A tyrosine on a strand, in a site rich in leucines and valines, marks the target surface of large ribosomal subunit protein bL21. The binder is a helical miniprotein of 66 residues. All structures and binding outcomes here are computed, not measured.

Target sequence: MYALIEYKGKQYKAEKGAKLVVDKLSAESGSKIDIDTVLLISDGDKVTVGTPYVSGAKVSATVGDSFRERKIIVYKHKAKKNYHRTQGHRQAHTCITVDNIVG

Starting binder: SGHESERARMMRLEALERLLRALKGFRPIFLAEARERGEPVAKGIREYERTRRAILEKIEEVKREQ

Structure prediction before any mutation:
Amino acid sequence: MYALIEYKGKQYKAEKGAKLVVDKLSAESGSKIDIDTVLLISDGDKVTVGTPYVSGAKVSATVGDSFRERKIIVYKHKAKKNYHRTQGHRQAHTCITVDNIVG
Amino acid sequence: SGHESERARMMRLEALERLLRALKGFRPIFLAEARERGEPVAKGIREYERTRRAILEKIEEVKREQ
Repeated sequence: MYALIEYKGKQYKAEKGAKLVVDKLSAESGSKIDIDTVLLISDGDKVTVGTPYVSGAKVSATVGDSFRERKIIVYKHKAKKNYHRTQGHRQAHTCITVDNIVG
Repeated sequence: SGHESERARMMRLEALERLLRALKGFRPIFLAEARERGEPVAKGIREYERTRRAILEKIEEVKREQ
């Protein structure tokens, strides 16, 4: 059983015990959250598709640790051009663990 | 009004098409999860395809609405 959910403008595949990396949340580690923007639920042979959300469905999750993405330096070494650029935005992320899917 | 109903139907279709695009991006996850469970990759592919078909069938259903 799994759900496809929308959370803060992004889509995720959620199943019980799955860890999802989402944009940073202000919630404390250990907090519980409910996500009711469920786009689809698959349970065995039955697939329920929302238009756009499945009524009465929700995903319950526990907030885990937050972290910042490390900058990735792409280094191209070519005869005509040698460039090295380290600029960018570190996107903050939060790990959440899916506890249950209701719907 | 029929115009408002048609606009609502078109918005639902747009949302379903976005969902279909999101599902396409999840295909590697279906395969990886089957492998993690010790299941044949084909089982992950079948699960992915069942989900894709359900979305396509809903799209066709909405297109047939008045």

Each variant mutates the incumbent, the best binder so far, which is initially the starting design.

## Variant 1

Problem: How would L to I at position 19 and F to Y at position 30 change engagement with the target?

Solution: They weaken predicted engagement. On helix 1, I19 trades target L4 and L40 for P52, while Y30 adds a hydrogen bond to target Y2. The lost hydrophobic packing may be responsible, but neither mutation is isolated.

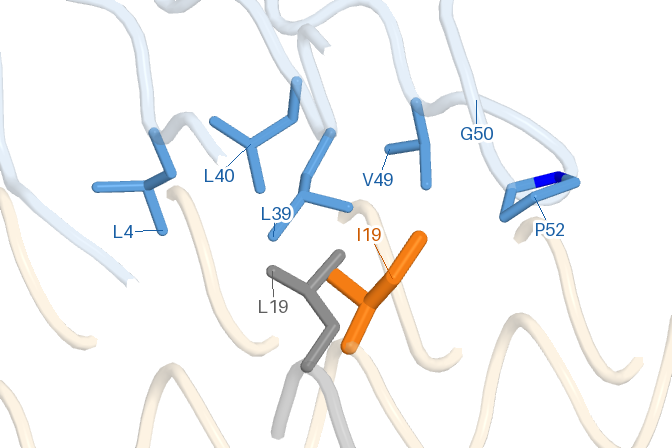
L to I at position 19 near target L4, L39, L40 and P52, with the old side chain gray, the new orange and target residues blue. Only one of the repeated predictions is pictured each time, with dashes for its possible hydrogen bonds; a bond that most other predictions lack is treated as absent in the text.

## Variant 2

Problem: How is binding affected by R to N at position 12 and F to N at position 26?

Solution: Very negatively, in the prediction. Binder N12 still touches target T51. Binder F26 lay against target L4, Q11, Y12 and K13, a patch that N26 only grazes, probably because it is too small and polar.

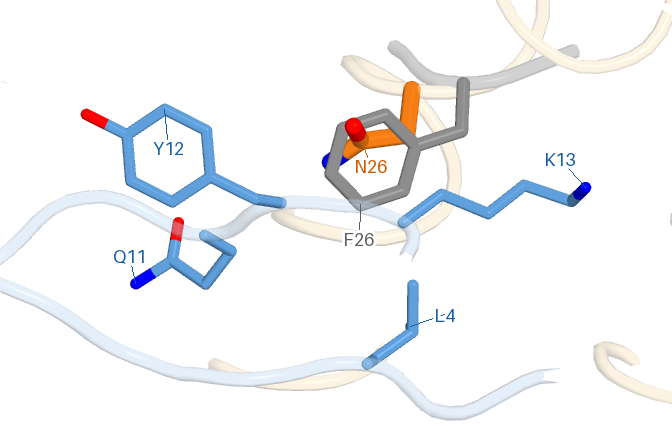
F to N at position 26, with target L4, Q11, Y12 and K13.

## Variant 3

Problem: Does the variant with E to S at position 33 retain less affinity than the incumbent?

Solution: Yes, it is predicted to retain less. Serine hydrogen-bonds to target K13 and E15 but gives up the salt bridge to K13. That bridge apparently outweighs glutamate's repulsion from target E15.

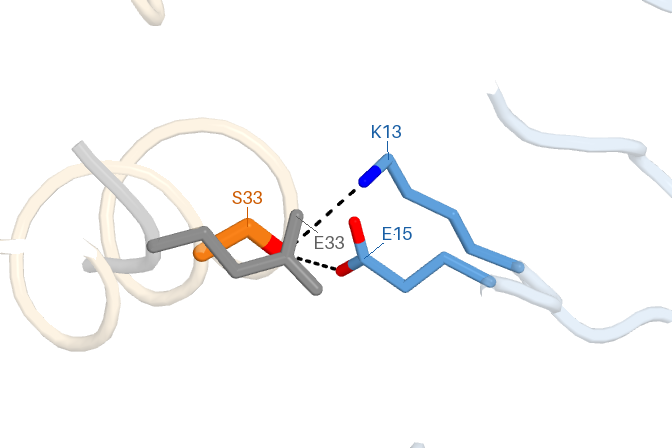
E to S at position 33, with target K13 and E15.

## Variant 4

Problem: Categorise L to Y at position 16 with F to Y at position 26: affinity-enhancing, affinity-reducing or affinity-neutral.

Solution: Strongly affinity-reducing, as modelled. Binder Y16 shifts from target T51 to V49, and binder K58 also loses that threonine. Binder Y26 hydrogen-bonds to the target backbone at Q11 and K13 but leaves L4. The new bonds seem not to repay the lost packing.

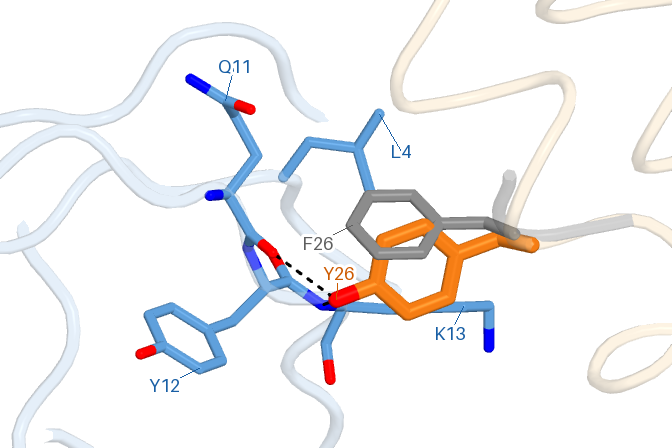
F to Y at position 26, with target L4, Q11, Y12 and K13.

## Variant 5

Problem: True or false: with K to L at position 58, the binder no longer binds as well as the incumbent.

Solution: True, it is predicted to bind far less well. Both side chains reach from helix 2 to target V49 and T51, so the contacts do not explain the drop.

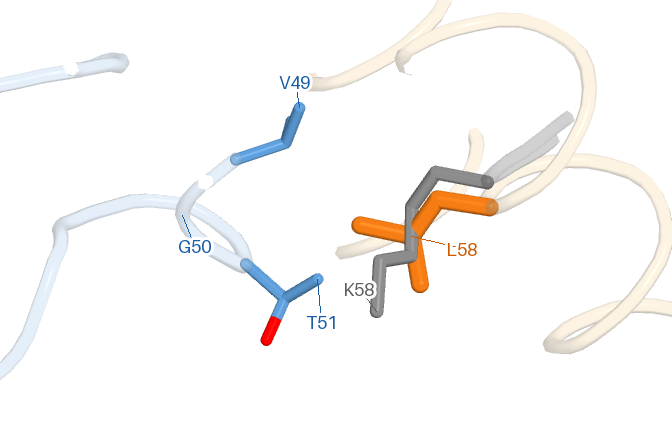
K to L at position 58, with target V49, G50 and T51.

## Variant 6

Problem: How would E to R at position 14 and T to A at position 51 change engagement?

Solution: They strengthen predicted engagement, and this variant becomes the incumbent. Position 14 makes no lasting target contact either way. On helix 2, A51 gives up a hydrogen bond to target Y2 and most contact with L40, while binder A15 gains target P52. A smaller side chain may let the helices settle differently.

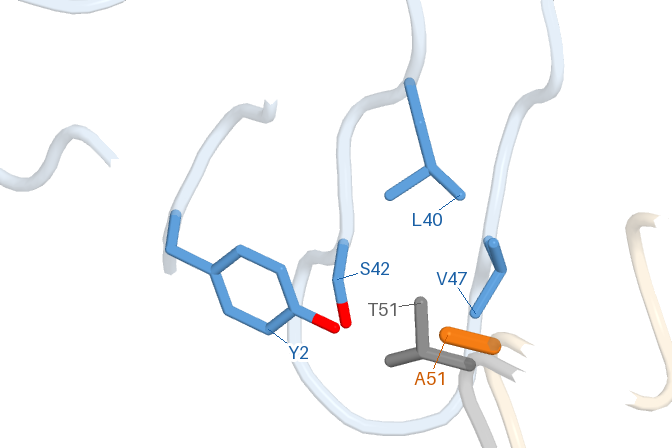
T to A at binder position 51, with target Y2, L40 and V47.

## Variant 7

Problem: How is binding affected by E to Y at position 17 and F to H at position 26?

Solution: Positively, by computation, and both mutations carry forward. Position 17 stays off the interface. Binder H26 loses target L4 and Y12 but keeps Q11 and hydrogen-bonds to its backbone. A compact polar ring may suit this strand, though neither mutation can claim the gain alone.

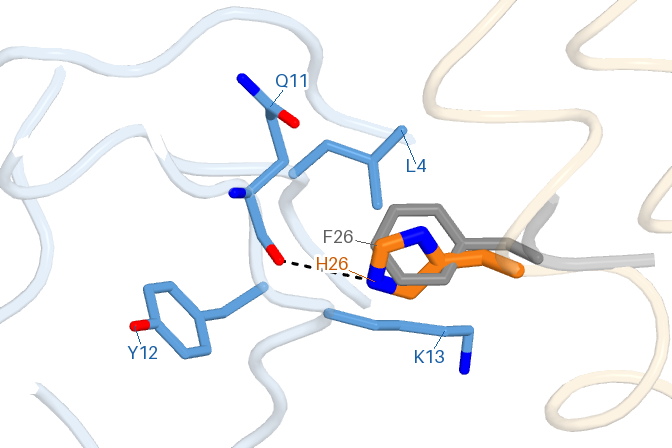
F to H at position 26, with target L4, Q11, Y12 and K13.

## Variant 8

Problem: With A to L at position 15 and F to L at position 30, does the binder retain less affinity?

Solution: Yes, its predicted affinity is far lower. Binder L15 keeps target P52, but L30 loses target Y2 and binder R12 leaves target T51. Losing the aromatic pairing, crowding at position 15, or both could be responsible.

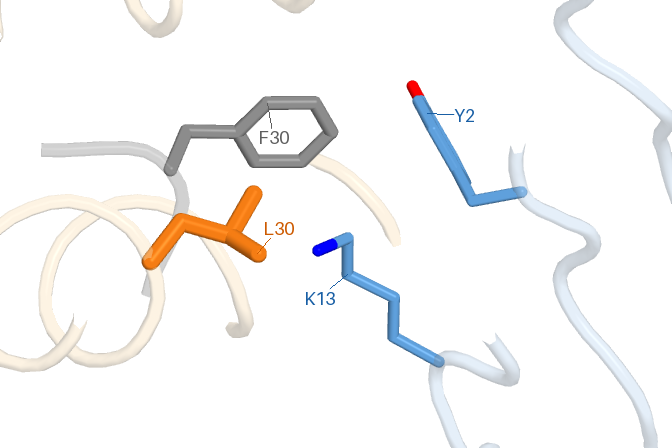
F to L at position 30, with target Y2 and K13.

## Variant 9

Problem: Categorise the effect on affinity of A to T at position 15 with L to D at position 16.

Solution: Strongly affinity-reducing, in the model. Binder T15 keeps target P52, but D16 merely brushes target G50, and positions 12 and 16 both lose target T51. A short, charged aspartate is probably a poor substitute for leucine's nonpolar surface.

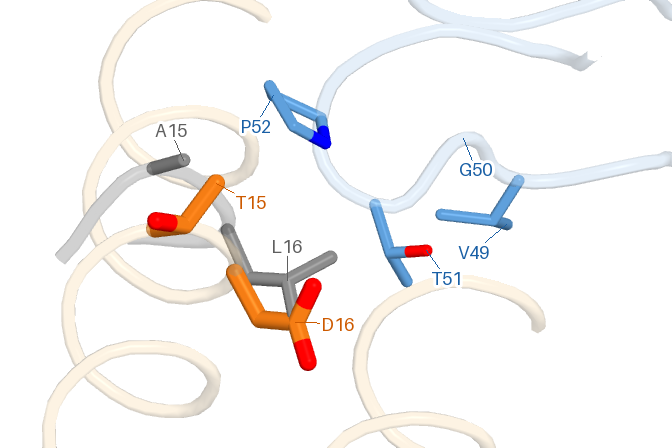
L to D at position 16 and A to T at position 15, with target V49 to P52.

## Variant 10

Problem: True or false: with L to F at position 19 and A to Y at position 22, binding falls below the incumbent's.

Solution: True, predicted binding falls far below. Binder F19 keeps target L39 and L40 and adds L4, while Y22 stays on target Q11. No lost contact explains this, though the rings may be too bulky.

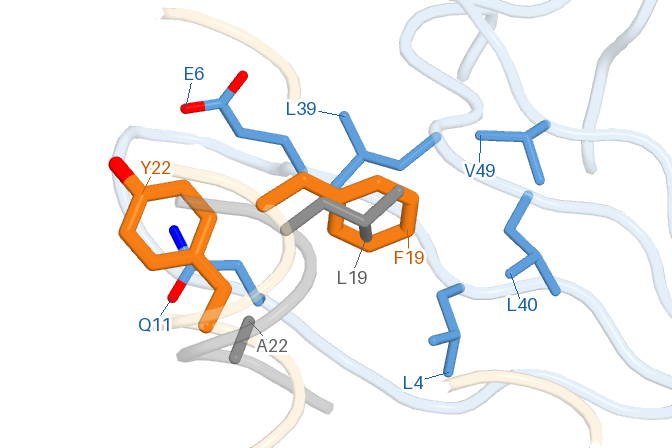
L to F at position 19 and A to Y at position 22, with target L4, Q11, L39 and L40.

## Variant 11

Problem: How would F to P at position 30 change engagement?

Solution: It greatly weakens predicted engagement. Position 30 loses target Y2 and K13, binder H26 leaves target Q11, and binder E33 loses its salt bridge. Proline lacks a backbone hydrogen-bond donor and probably distorts helix 1, which would explain why the damage spreads.

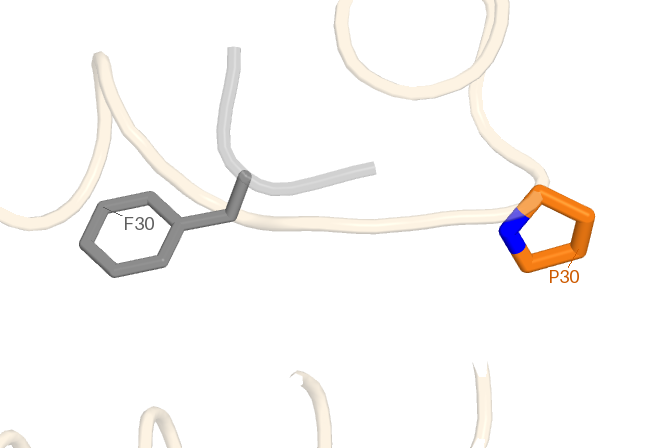
F to P at position 30, with the old binder laid onto the new pose.

## Variant 12

Problem: How is binding affected by L to V at position 16 and L to A at position 23?

Solution: Very negatively, as computed. Binder V16 keeps target T51, but A23 no longer reaches target L4, and binder H26 loses its hydrogen bond. Binder F30 picks up target L4 and binder E47 pairs with target K13, apparently without making up for the trimmed leucines.

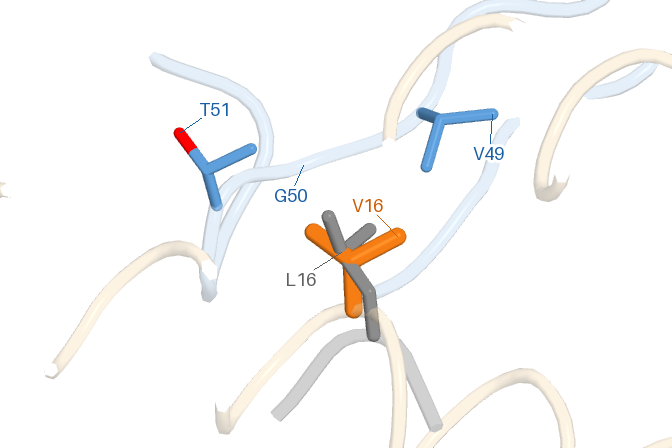
L to V at position 16, with target V49, G50 and T51.

## Variant 13

Problem: Does A to I at position 22 leave less affinity than the incumbent has?

Solution: No, this variant is predicted to hold more, and it becomes the incumbent. Isoleucine keeps target Q11 and extends to L39, while binder A15 gains target T51. A medium-sized aliphatic side chain plausibly fills space that alanine left empty.

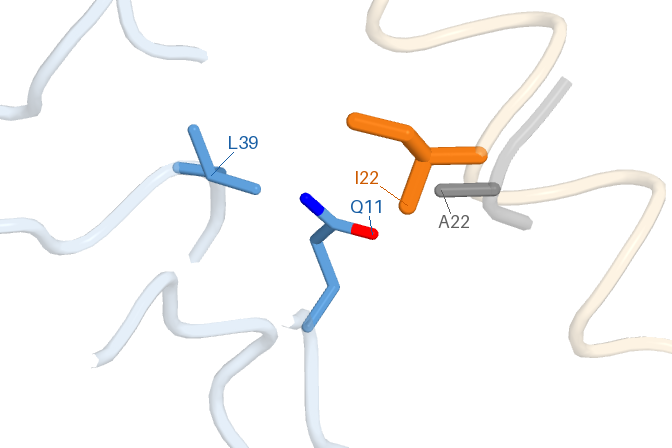
A to I at position 22, with target Q11 and L39.

## Variant 14

Problem: Categorise L to Y at position 23 with F to Y at position 30: enhancing, reducing or neutral for affinity.

Solution: Strongly reducing, in the prediction. Both tyrosines hydrogen-bond to target Y2, yet binder L19 loses target L40 and binder I22 loses target L39. The added bulk may lift helix 1 off these leucines.

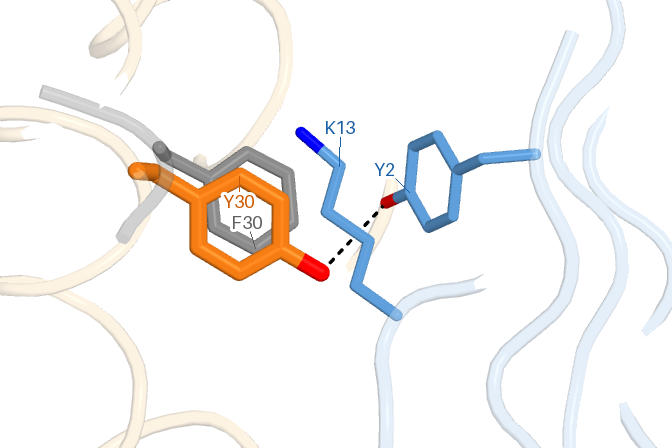
F to Y at position 30, with target Y2 and K13.

## Variant 15

Problem: True or false: R to N at position 12 with R to E at position 37 binds less well than the incumbent.

Solution: True, predicted binding is weaker. Binder R37 formed a salt bridge with target E15, whereas E37 sets like charges together, a likely penalty. Binder N12 keeps target T51, though binder K58 loses it.

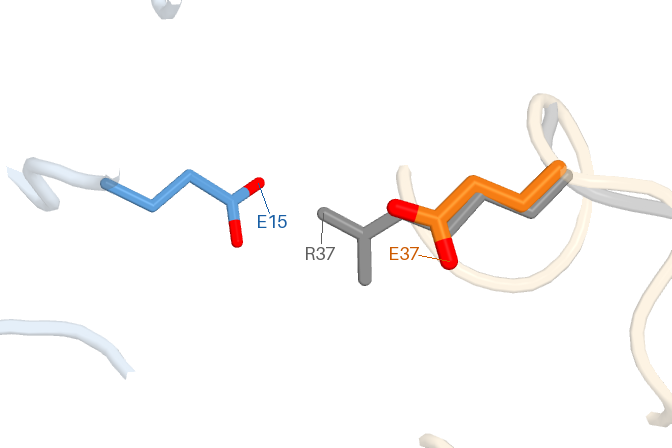
R to E at position 37, with target E15.

## Variant 16

Problem: How would H to M at position 26 change engagement?

Solution: Predicted engagement is about unchanged, so the incumbent stays. Methionine exchanges target Q11 for L4, Y12 and K13. Binder I29 gains target K13, but binder I22 and L23 lose target L39 and L4 respectively. Gains and losses appear to cancel.

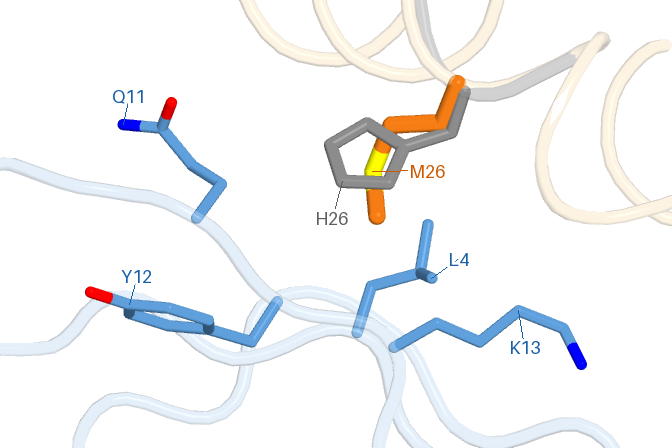
H to M at position 26, with target L4, Q11, Y12 and K13.

## Variant 17

Problem: How is binding affected by I to Y at position 29 and E to W at position 33?

Solution: Negatively, as modelled. Position 29 only skims target K13 either way. Binder W33 rests on and hydrogen-bonds to target E15 but forfeits the salt bridge to K13, again suggesting that this bridge matters.

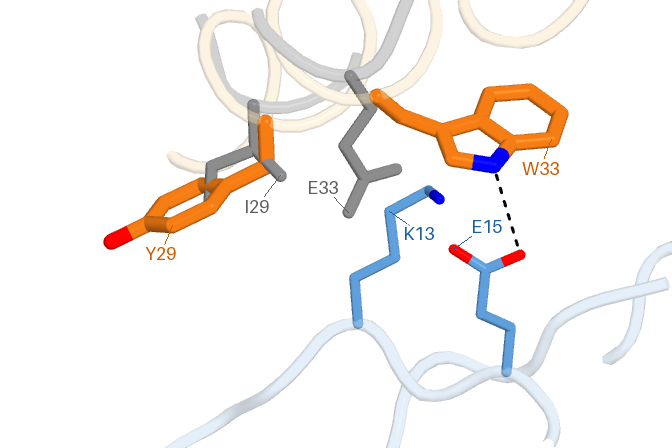
E to W at position 33 and I to Y at position 29, with target K13 and E15.

## What the target wants

The best design is variant 13, which carries R14, Y17, I22, H26 and A51 and is predicted to bind far better than the start.

Final binder: SGHESERARMMRLRALYRLLRILKGHRPIFLAEARERGEPVAKGIREYERARRAILEKIEEVKREQ

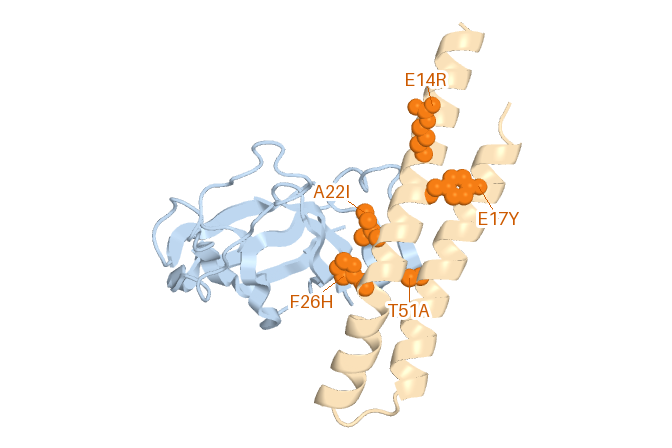
The final complex, with the target pale blue, the binder pale orange and side chains that differ from the start as orange spheres.

The predictions favor an aliphatic centre on helix 1, with binder L19, I22 and L23 covering target L4, L39 and L40. Beside it they favor phenylalanine at position 30 against target Y2 and K13, and binder A15 and L16 along the target loop at T51 and P52. Position 26 accepts histidine or methionine about equally.

On helix 2, they favor keeping lysine at position 58 against target V49 and T51, and possibly a small residue at position 51. Binder R50, A54 and I55 also meet the target but are untested. Among charges, they favor binder E33 opposite target K13 and binder R37 opposite target E15.

The predictions disfavor proline at position 30 and, judging from paired mutations, aromatic bulk or shortened side chains at the aliphatic positions. They also advise against adding hydrogen bonds at the cost of the central packing or the salt bridge to target K13.